This is a small binder of 92 residues, designed against Uxt from Bilateria, a prefoldin-like protein; the sequence used here may be only one domain of it. The structures and the rankings alike come from computation, by scoring modelled interfaces, and nothing has been measured at the bench. Whether any of these designs really binds is unknown.

Target sequence: MSSKSEQKIVKIEHFVNEKLKKDLKLTIDAGDAIYAEISEYLELQHLLEKFLEMGINGEDGMNTMVDMGCNFYVKARVPNFVKIYVDIGMGFHLEMTHDEALDYIKERTQLLNERAEVFRKKSFEIKAKIKVCLEGLREIQSLDVDERPEFRDVFS

Starting design: DRVAILRLTLDKETGEITAVPPGYDGPYDIASVQRDDDGTLQFFDDDGNLIYELDPEDAEELIEILRRFPSVPIIWTRPPSARPGRRIRLDD

The predicted pose of the binder on its target:
Amino acid sequence: MSSKSEQKIVKIEHFVNEKLKKDLKLTIDAGDAIYAEISEYLELQHLLEKFLEMGINGEDGMNTMVDMGCNFYVKARVPNFVKIYVDIGMGFHLEMTHDEALDYIKERTQLLNERAEVFRKKSFEIKAKIKVCLEGLREIQSLDVDERPEFRDVFS
Amino acid sequence: DRVAILRLTLDKETGEITAVPPGYDGPYDIASVQRDDDGTLQFFDDDGNLIYELDPEDAEELIEILRRFPSVPIIWTRPPSARPGRRIRLDD
Repeated sequence: MSSKSEQKIVKIEHFVNEKLKKDLKLTIDAGDAIYAEISEYLELQHLLEKFLEMGINGEDGMNTMVDMGCNFYVKARVPNFVKIYVDIGMGFHLEMTHDEALDYIKERTQLLNERAEVFRKKSFEIKAKIKVCLEGLREIQSLDVDERPEFRDVFS
Repeated sequence: DRVAILRLTLDKETGEITAVPPGYDGPYDIASVQRDDDGTLQFFDDDGNLIYELDPEDAEELIEILRRFPSVPIIWTRPPSARPGRRIRLDD
């Protein structure tokens, strides 16, 4: 293997492993975090839709069990939940009626899906760059190993 | 464990955001909100100390939410430093 071919291989491998694969991981992780957030909102949506179906508007309150985090629960009475506090990000929970929360979730998940699509498209682009780099490495290594003269695709 | 309960009100004519305490105290009260020239929202306590900031992108998002909702009580907690899907930027 020539010294120039070895230098090119090392350079390409370094770019793939130290830049592209790391960028890909960051991009995938960002998208996954957005989908996790969407999933949490969809769980709330399903709960509120079930309340609506059952005619539960929160005026009569509820009795529930609260997990105290130390392997025990306590009984609690929620006297009224006509309005609830919904996580809007940025460290805030906003007081909303059930209908306002349903409208907010619809709009919020639409926005989150749009943001997730950006990361999905970027991850596809990075995967394509990795594929091109790996095919280029295969061509260089195939040329160096093969003793017979063959046409080689030379990328410029 | 910092928690504040407050009401944020948007003046639709001026775009000004004001914070109104809900009538009882948590460990920290946000007393005022200012928007600087670059669009950053700055949150101050009773003593005038800066205790929280939103960058311009997050500030605009909060303003759009406040346009959709009337003046409402808000629970504020000290947030994580970043939400991954909103704050991760890839160089190049």

The modelled site on the target centers on a strand segment, Y85 to M96, with a loop at M90 and G91 and helices on either side. It is largely greasy (I88, M90, F92, L94) with charges around it: E95, E100 and E107 are acidic, while R108, R115 and K122 are basic.

The binder meets it with three regions. Its strand 6 runs beside the target segment, where the backbones of P73, I75 and T77 hydrogen-bond to the backbones of E95, H93 and G91. On the same strand, I74 and W76 lie against F92. Helix 1 brings L62 to M90, I65 to I88 and Y104, and two charged residues: E61 forms salt bridges with R108 and R115, and R68 forms one with E107. Nearby, F43 and Y52 cover F92, and F69 sits among L94, M96, E100 and Y104. The C-terminal loop reaches the target's helices through I88 and L90.

Each variant below is built on the current lead, which at first is the starting design. Try to guess each outcome from the mutation and its surroundings before reading on.

## Variant 1: L90I

L90I exchanges one greasy side chain for another of the same size, in the loop near the binder's C-terminus. The variant scores about level with the current lead, so the starting design stays in place.

L90 touches the target's L26 and K122. I90 keeps K122 and finds T27 and F119 instead of L26. The likely reason for so little change is that size and greasiness are both preserved.

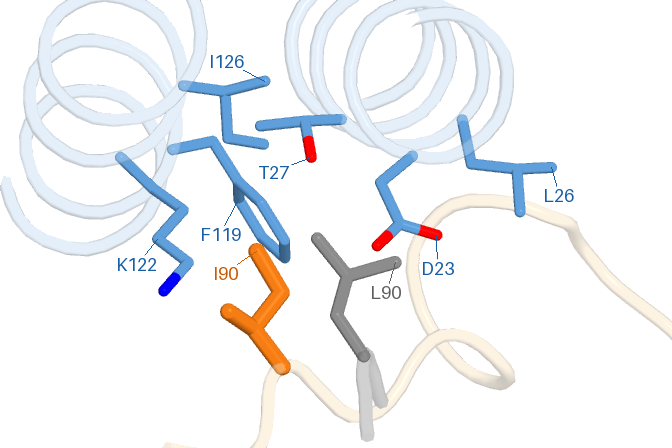
Close-up of L90I, with the old side chain in gray, the new one in orange and the target's D23, L26, T27, F119, K122 and I126 in blue. These views use one predicted model apiece and draw its polar contacts as dashes; the text follows the consensus of the predictions, so the two can differ.

## Variant 2: W76N and R86Y

W76N puts a small polar side chain on strand 6, and R86Y puts an aromatic one in the C-terminal loop. Together they score below the current lead, and neither is kept.

Before the change, W76 covers the target's F92, while R86 sits near R108 and R115, which carry the same charge. The new side chains are not placed reliably enough for their contacts to be read. Losing a broad aromatic surface over F92 may well hurt, but the pair was tested together, so the blame cannot be divided.

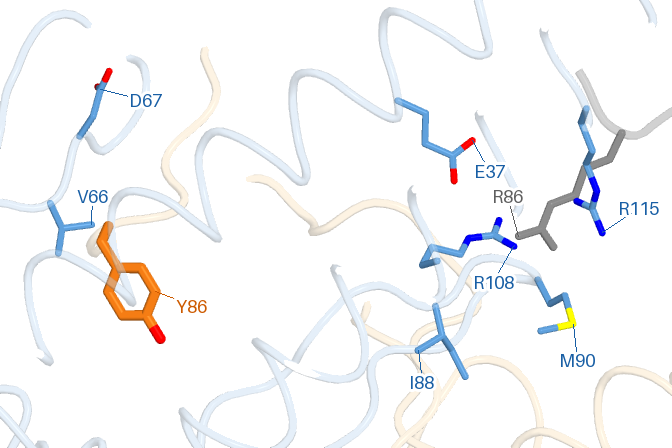
Close-up of R86Y, laid onto the earlier design's pose, with the target's E37, V66, D67, I88, M90, R108 and R115.

## Variant 3: P22L

P22L replaces a proline with leucine in a binder loop that has no steady contact with the target. The variant scores far above the current lead and becomes the new one, so L22 is carried forward.

L22 has no steady contact with the target either. Elsewhere, W76 now also meets G91 and L90 reaches T27, while F69 loses Y104. These shifts are small beside the size of the gain, and the contacts do not explain it.

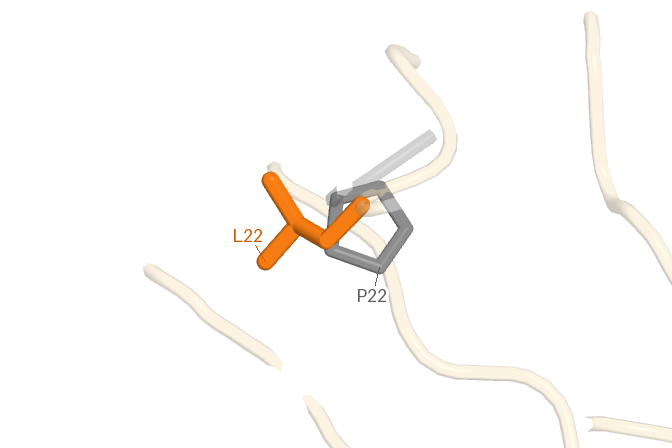
Close-up of P22L, where no target residue is close enough to be drawn.

## Variant 4: W76F

W76F trims the strand 6 tryptophan to a smaller aromatic. The modelled interface deteriorates sharply, and W76 stays.

In the current lead, W76 lies against both G91 and F92 of the target. F76 keeps F92 but loses G91. Around it, L90 gives up T27, R83 comes close to the like-charged R108, and P84 meets A33. Here the mutation stands alone, so the loss belongs to it: being aromatic is apparently not enough, and the tryptophan's extra size seems to matter.

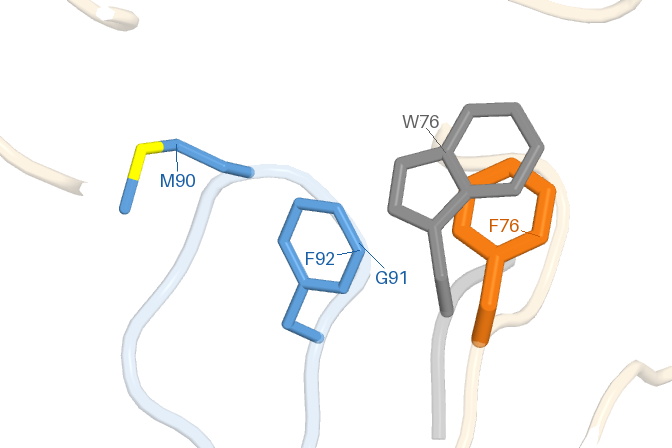
Close-up of W76F, with the target's M90, G91 and F92.

## Variant 5: I65F and W76L

I65F enlarges a greasy residue on helix 1, and W76L turns the strand 6 tryptophan into a leucine. The pair scores far below the current lead and is dropped.

I65 rests on the target's I88, and W76 on G91 and F92. Neither replacement has a dependable modelled position, so the new contacts cannot be compared. W76L removes an aromatic from a position that has already responded badly to a smaller one, but I65F may contribute too.

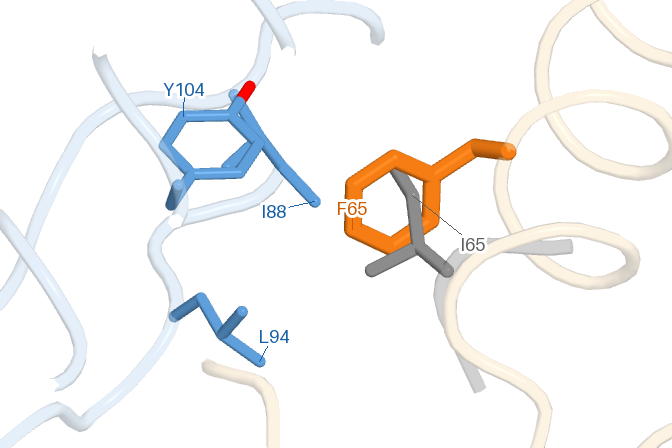
Close-up of I65F, with the target's I88, L94 and Y104.

## Variant 6: P73E and L90V

P73E introduces a negative charge on strand 6, and L90V shortens the greasy residue in the C-terminal loop. The variant falls far below the current lead, which is unchanged.

P73 lies beside the target's E95 and holds it through a backbone-to-backbone hydrogen bond. E73 keeps that bond and adds a hydrogen bond to Y85, yet it also sets one acid next to another. V90 has no steady contact, whereas L90 met T27 and K122. The whole pose shifts, and W76 loses G91. Repulsion between E73 and E95 is a plausible cause, though the two mutations are not separated.

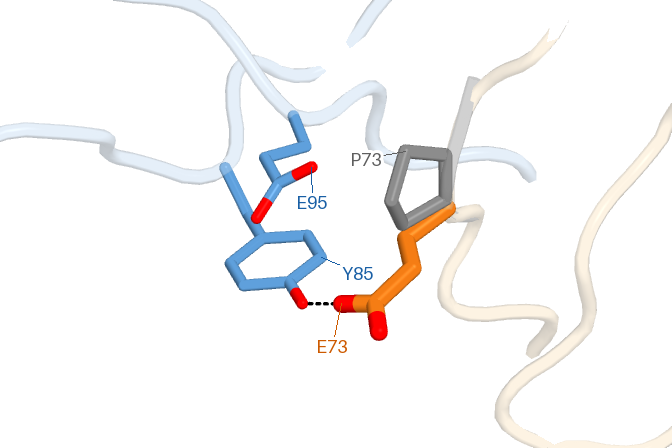
Close-up of P73E, with the target's Y85 and E95.

## Variant 7: Y52E

Y52E swaps an aromatic on strand 5 for an acid. The variant scores far below the current lead, and Y52 is retained.

Y52 lies against the target's F92, and its side chain hydrogen-bonds to the backbone of M90. E52 cannot be placed with confidence, so its own contacts stay unknown. A charged side chain is probably a poor partner for a greasy patch of M90 and F92.

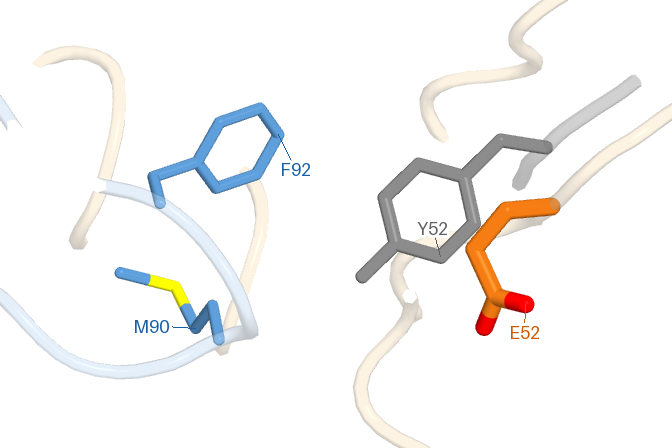
Close-up of Y52E, with the target's M90 and F92.

## Variant 8: R86T

R86T removes a positive charge from the C-terminal loop. The score is essentially unchanged, and the current lead keeps R86.

R86 sits near the target's R115, a like charge, and T86 has no steady contact at all. Nearby, I88 gains L26, while L90 trades T27 for D23. Removing the like charge might be expected to help, but the flat result suggests that this residue matters little to the modelled interface.

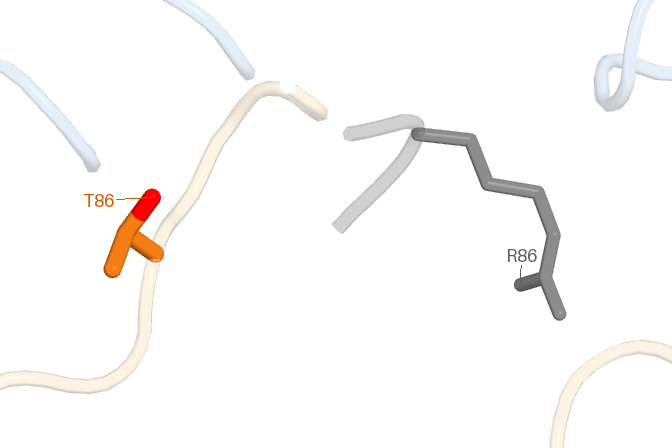
Close-up of R86T, with the old binder laid onto the new pose and no target residue close enough to be drawn.

## Variant 9: I88M

I88M replaces a branched greasy residue in the C-terminal loop with a longer, more flexible one. The variant ranks alongside the current lead, which stands.

I88 makes only marginal contact with the target's A30 and F119, and M88 is equally marginal against L26 and A30. One weak greasy contact replaces another, which fits the lack of change.

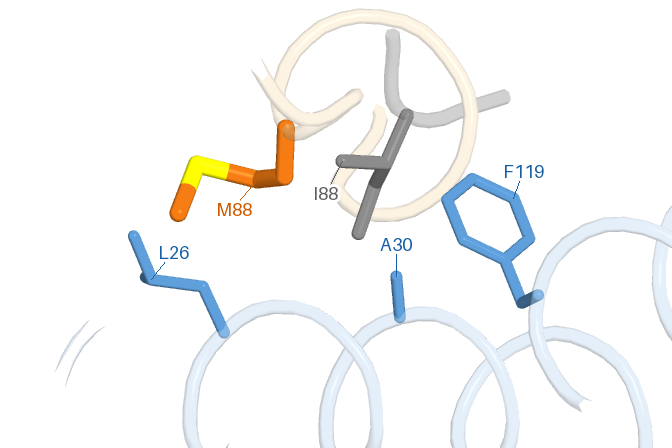
Close-up of I88M, with the target's L26, A30 and F119.

## Variant 10: F69H

F69H puts a smaller, more polar ring just after helix 1. The modelled interface deteriorates, and F69 stays.

F69 fills a spot between the target's L94, M96 and E100. H69 keeps only E100. The pose also shifts, and L90 loses T27. The likely reason is that a polar ring suits L94 and M96 less well than a greasy one.

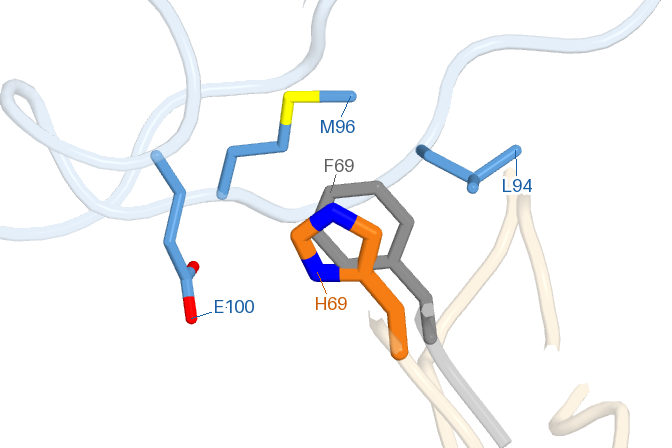
Close-up of F69H, with the target's L94, M96 and E100.

## Variant 11: L90A

L90A cuts the loop leucine back to a single methyl group. The score hardly moves, and the current lead is unchanged.

L90 touches the target's T27 and K122; A90 merely grazes V118. Losing both contacts at so little cost suggests that this end of the binder adds little to the predicted binding.

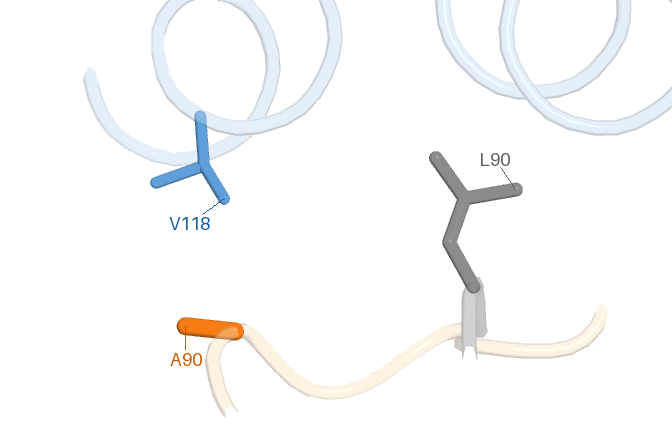
Close-up of L90A, with the old binder laid onto the new pose and the target's V118.

## Variant 12: F43W

F43W enlarges an aromatic on strand 4. The variant scores far below the current lead, and F43 remains.

Both F43 and W43 lie against the target's F92, so the direct contact does not explain the fall. Elsewhere W76 loses G91, and R86 is no longer near R115. The larger ring may crowd its surroundings, but that is only an inference.

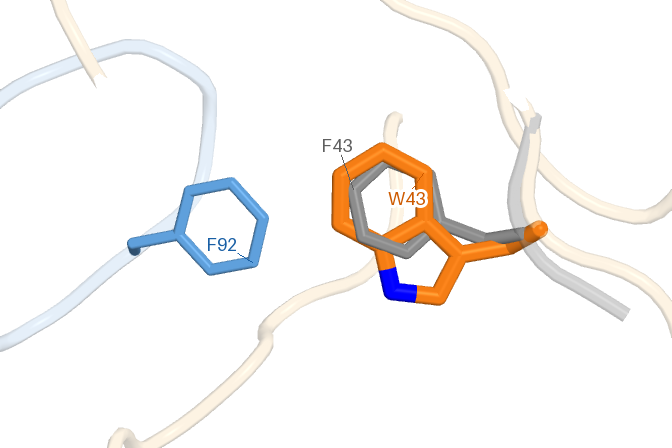
Close-up of F43W, with the target's F92.

## Variant 13: I74Y and P79Q

I74Y places a large aromatic on strand 6, and P79Q places a polar side chain in the loop after it. Together they score below the current lead, and both are set aside.

I74 rests on the target's F92 and L94; Y74 keeps both and adds I88. P79 lies against G91, a contact that Q79 nearly loses. F69 regains Y104, but Y52 leaves F92 and L90 leaves T27. The extra contact at position 74 does not rescue the variant, and which mutation costs more cannot be told.

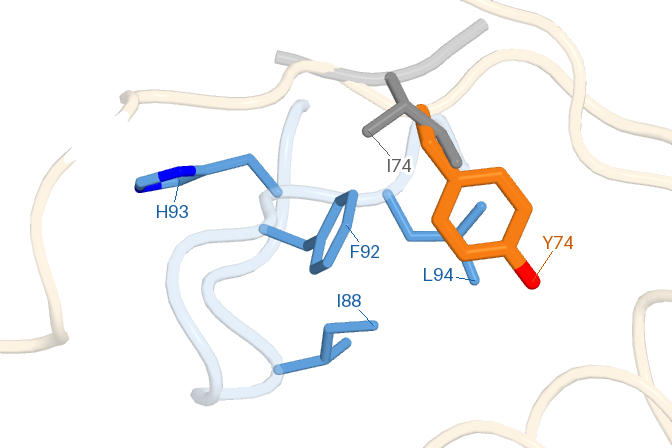
Close-up of I74Y, with the target's I88, F92, H93 and L94.

## Variant 14: R68K

R68K exchanges one positively charged residue for another on helix 1. The variant scores above the current lead and takes its place, so K68 joins L22.

R68 forms a salt bridge with the target's E107, and K68 forms the same one. The retained charge explains why nothing is lost, but the contacts do not show where the gain comes from.

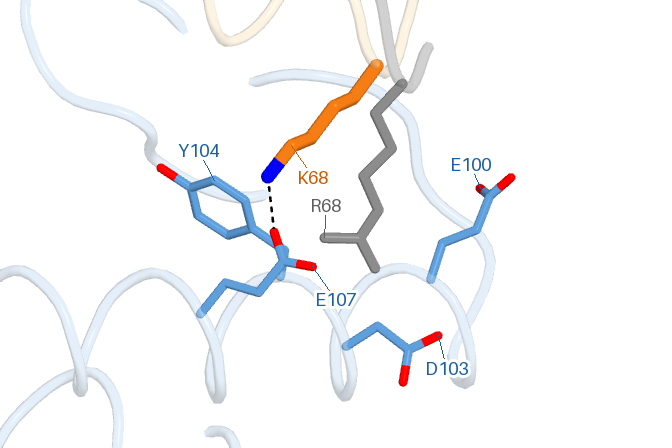
Close-up of R68K, with the target's E100, D103, Y104 and E107.

## Variant 15: L8I and L90F

L8I reshapes a greasy residue on strand 1, and L90F puts a bulky aromatic in the C-terminal loop. The pair scores far below the current lead and is not kept.

L8 and I8 both make slight contact with the target's F92. L90 touches K122, and F90 touches K122 and D23. E61 gains M90, while V72 loses E95. The contacts offer no clear reason for so large a drop, and the two mutations are not separated.

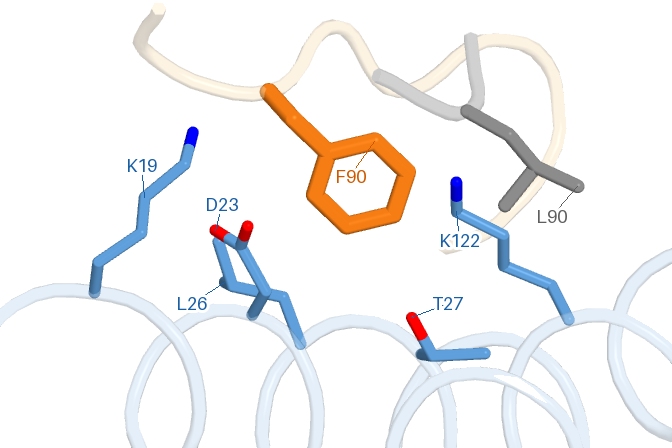
Close-up of L90F, with the old binder laid onto the new pose and the target's K19, D23, L26, T27 and K122.

## Variant 16: P73N and I74V

P73N brings a neutral polar side chain to strand 6, and I74V trims its greasy neighbor. The variant scores above the current lead and replaces it, so N73 and V74 join L22 and K68.

N73 keeps the backbone-to-backbone hydrogen bond with the target's E95 and adds another hydrogen bond to that residue. V74 still covers F92 and L94. E61 gains M90, although Y52 loses both M90 and F92. A polar side chain without a negative charge plausibly suits E95, but the credit belongs to the pair.

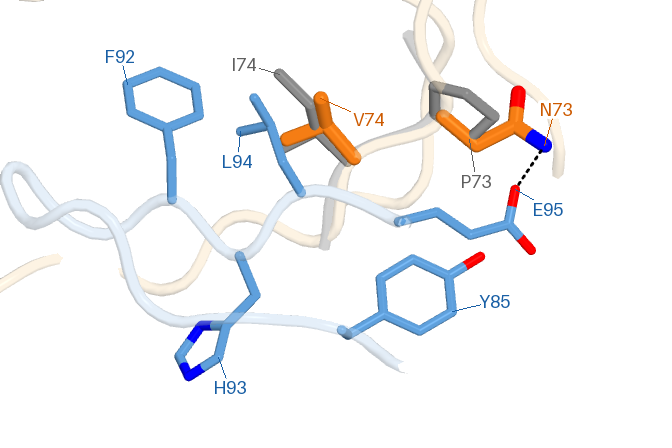
Close-up of P73N and I74V, with the target's Y85, F92, H93, L94 and E95.

## Variant 17: L62M and V74I

L62M puts a more flexible greasy residue on helix 1, and V74I restores the isoleucine on strand 6. The variant scores below the current lead, and neither mutation is adopted.

M62 keeps the target's M90 and F92 and adds I88, while I74 holds the same F92 and L94 as V74. The pose shifts, however: Y52 recovers M90 and F92, but W76 loses its hydrogen bond to the backbone of M90 and its contact with G91, which P79 also leaves. The losses around W76 may outweigh the gains, with the two mutations again unseparated.

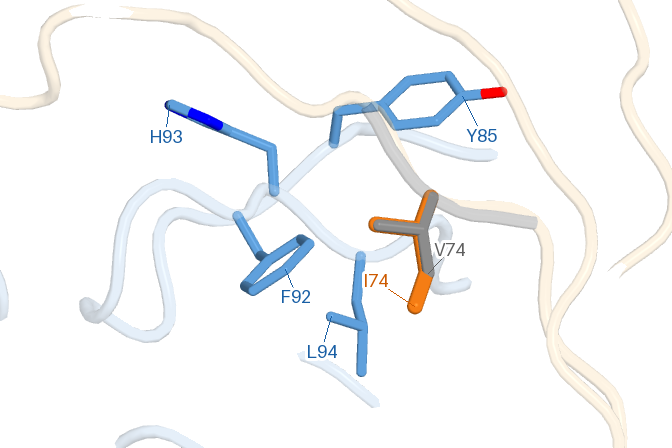
Close-up of V74I, with the target's Y85, F92, H93 and L94.

## The final design

The best design overall is the one carrying P22L, R68K, P73N and I74V. It scores far above the starting design, and its predicted interface is modelled with confidence.

Final design: DRVAILRLTLDKETGEITAVPLGYDGPYDIASVQRDDDGTLQFFDDDGNLIYELDPEDAEELIEILRKFPSVNVIWTRPPSARPGRRIRLDD

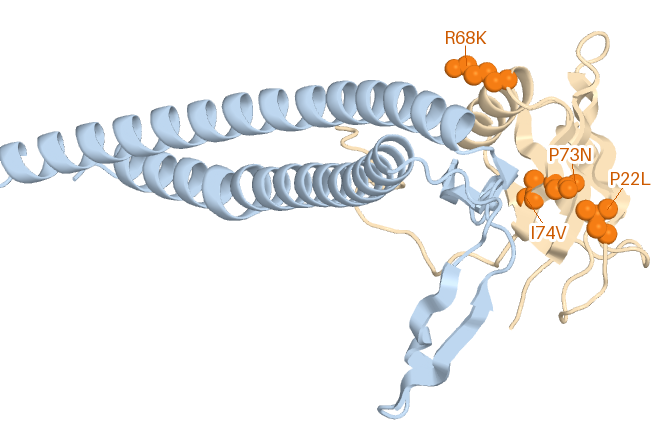
The whole final complex, with the target in pale blue, the binder in pale orange and the side chains that differ from the start as orange spheres.

## What this target wants from a binder

The predictions favor a strand laid beside the target's G91 to E95, with a large aromatic at position 76 over G91 and F92. Every replacement tried there scores lower, and W76F shows it without a second mutation. Position 43 favors phenylalanine over tryptophan, and position 69 favors a greasy ring near L94 and M96 over histidine. Position 52 does poorly with an acid, though the final design manages without the tyrosine's earlier contacts.

Charge needs matching. Position 68 wants a positive side chain for E107, with lysine favored over arginine, and E61 answers R108. Beside E95, asparagine appears in a better-scoring pair and glutamate in a much poorer one, so a neutral polar residue looks safer than an acid, with some doubt. At position 74, valine, isoleucine and tyrosine all reach F92 and L94, but each change there came with another, so the preference for valine is tentative.

The C-terminal loop is forgiving: threonine at 86, methionine at 88, and isoleucine or alanine at 90 change little. Finally, P22L is a reminder that a residue away from the target can matter greatly to the prediction, even when the contacts do not say why.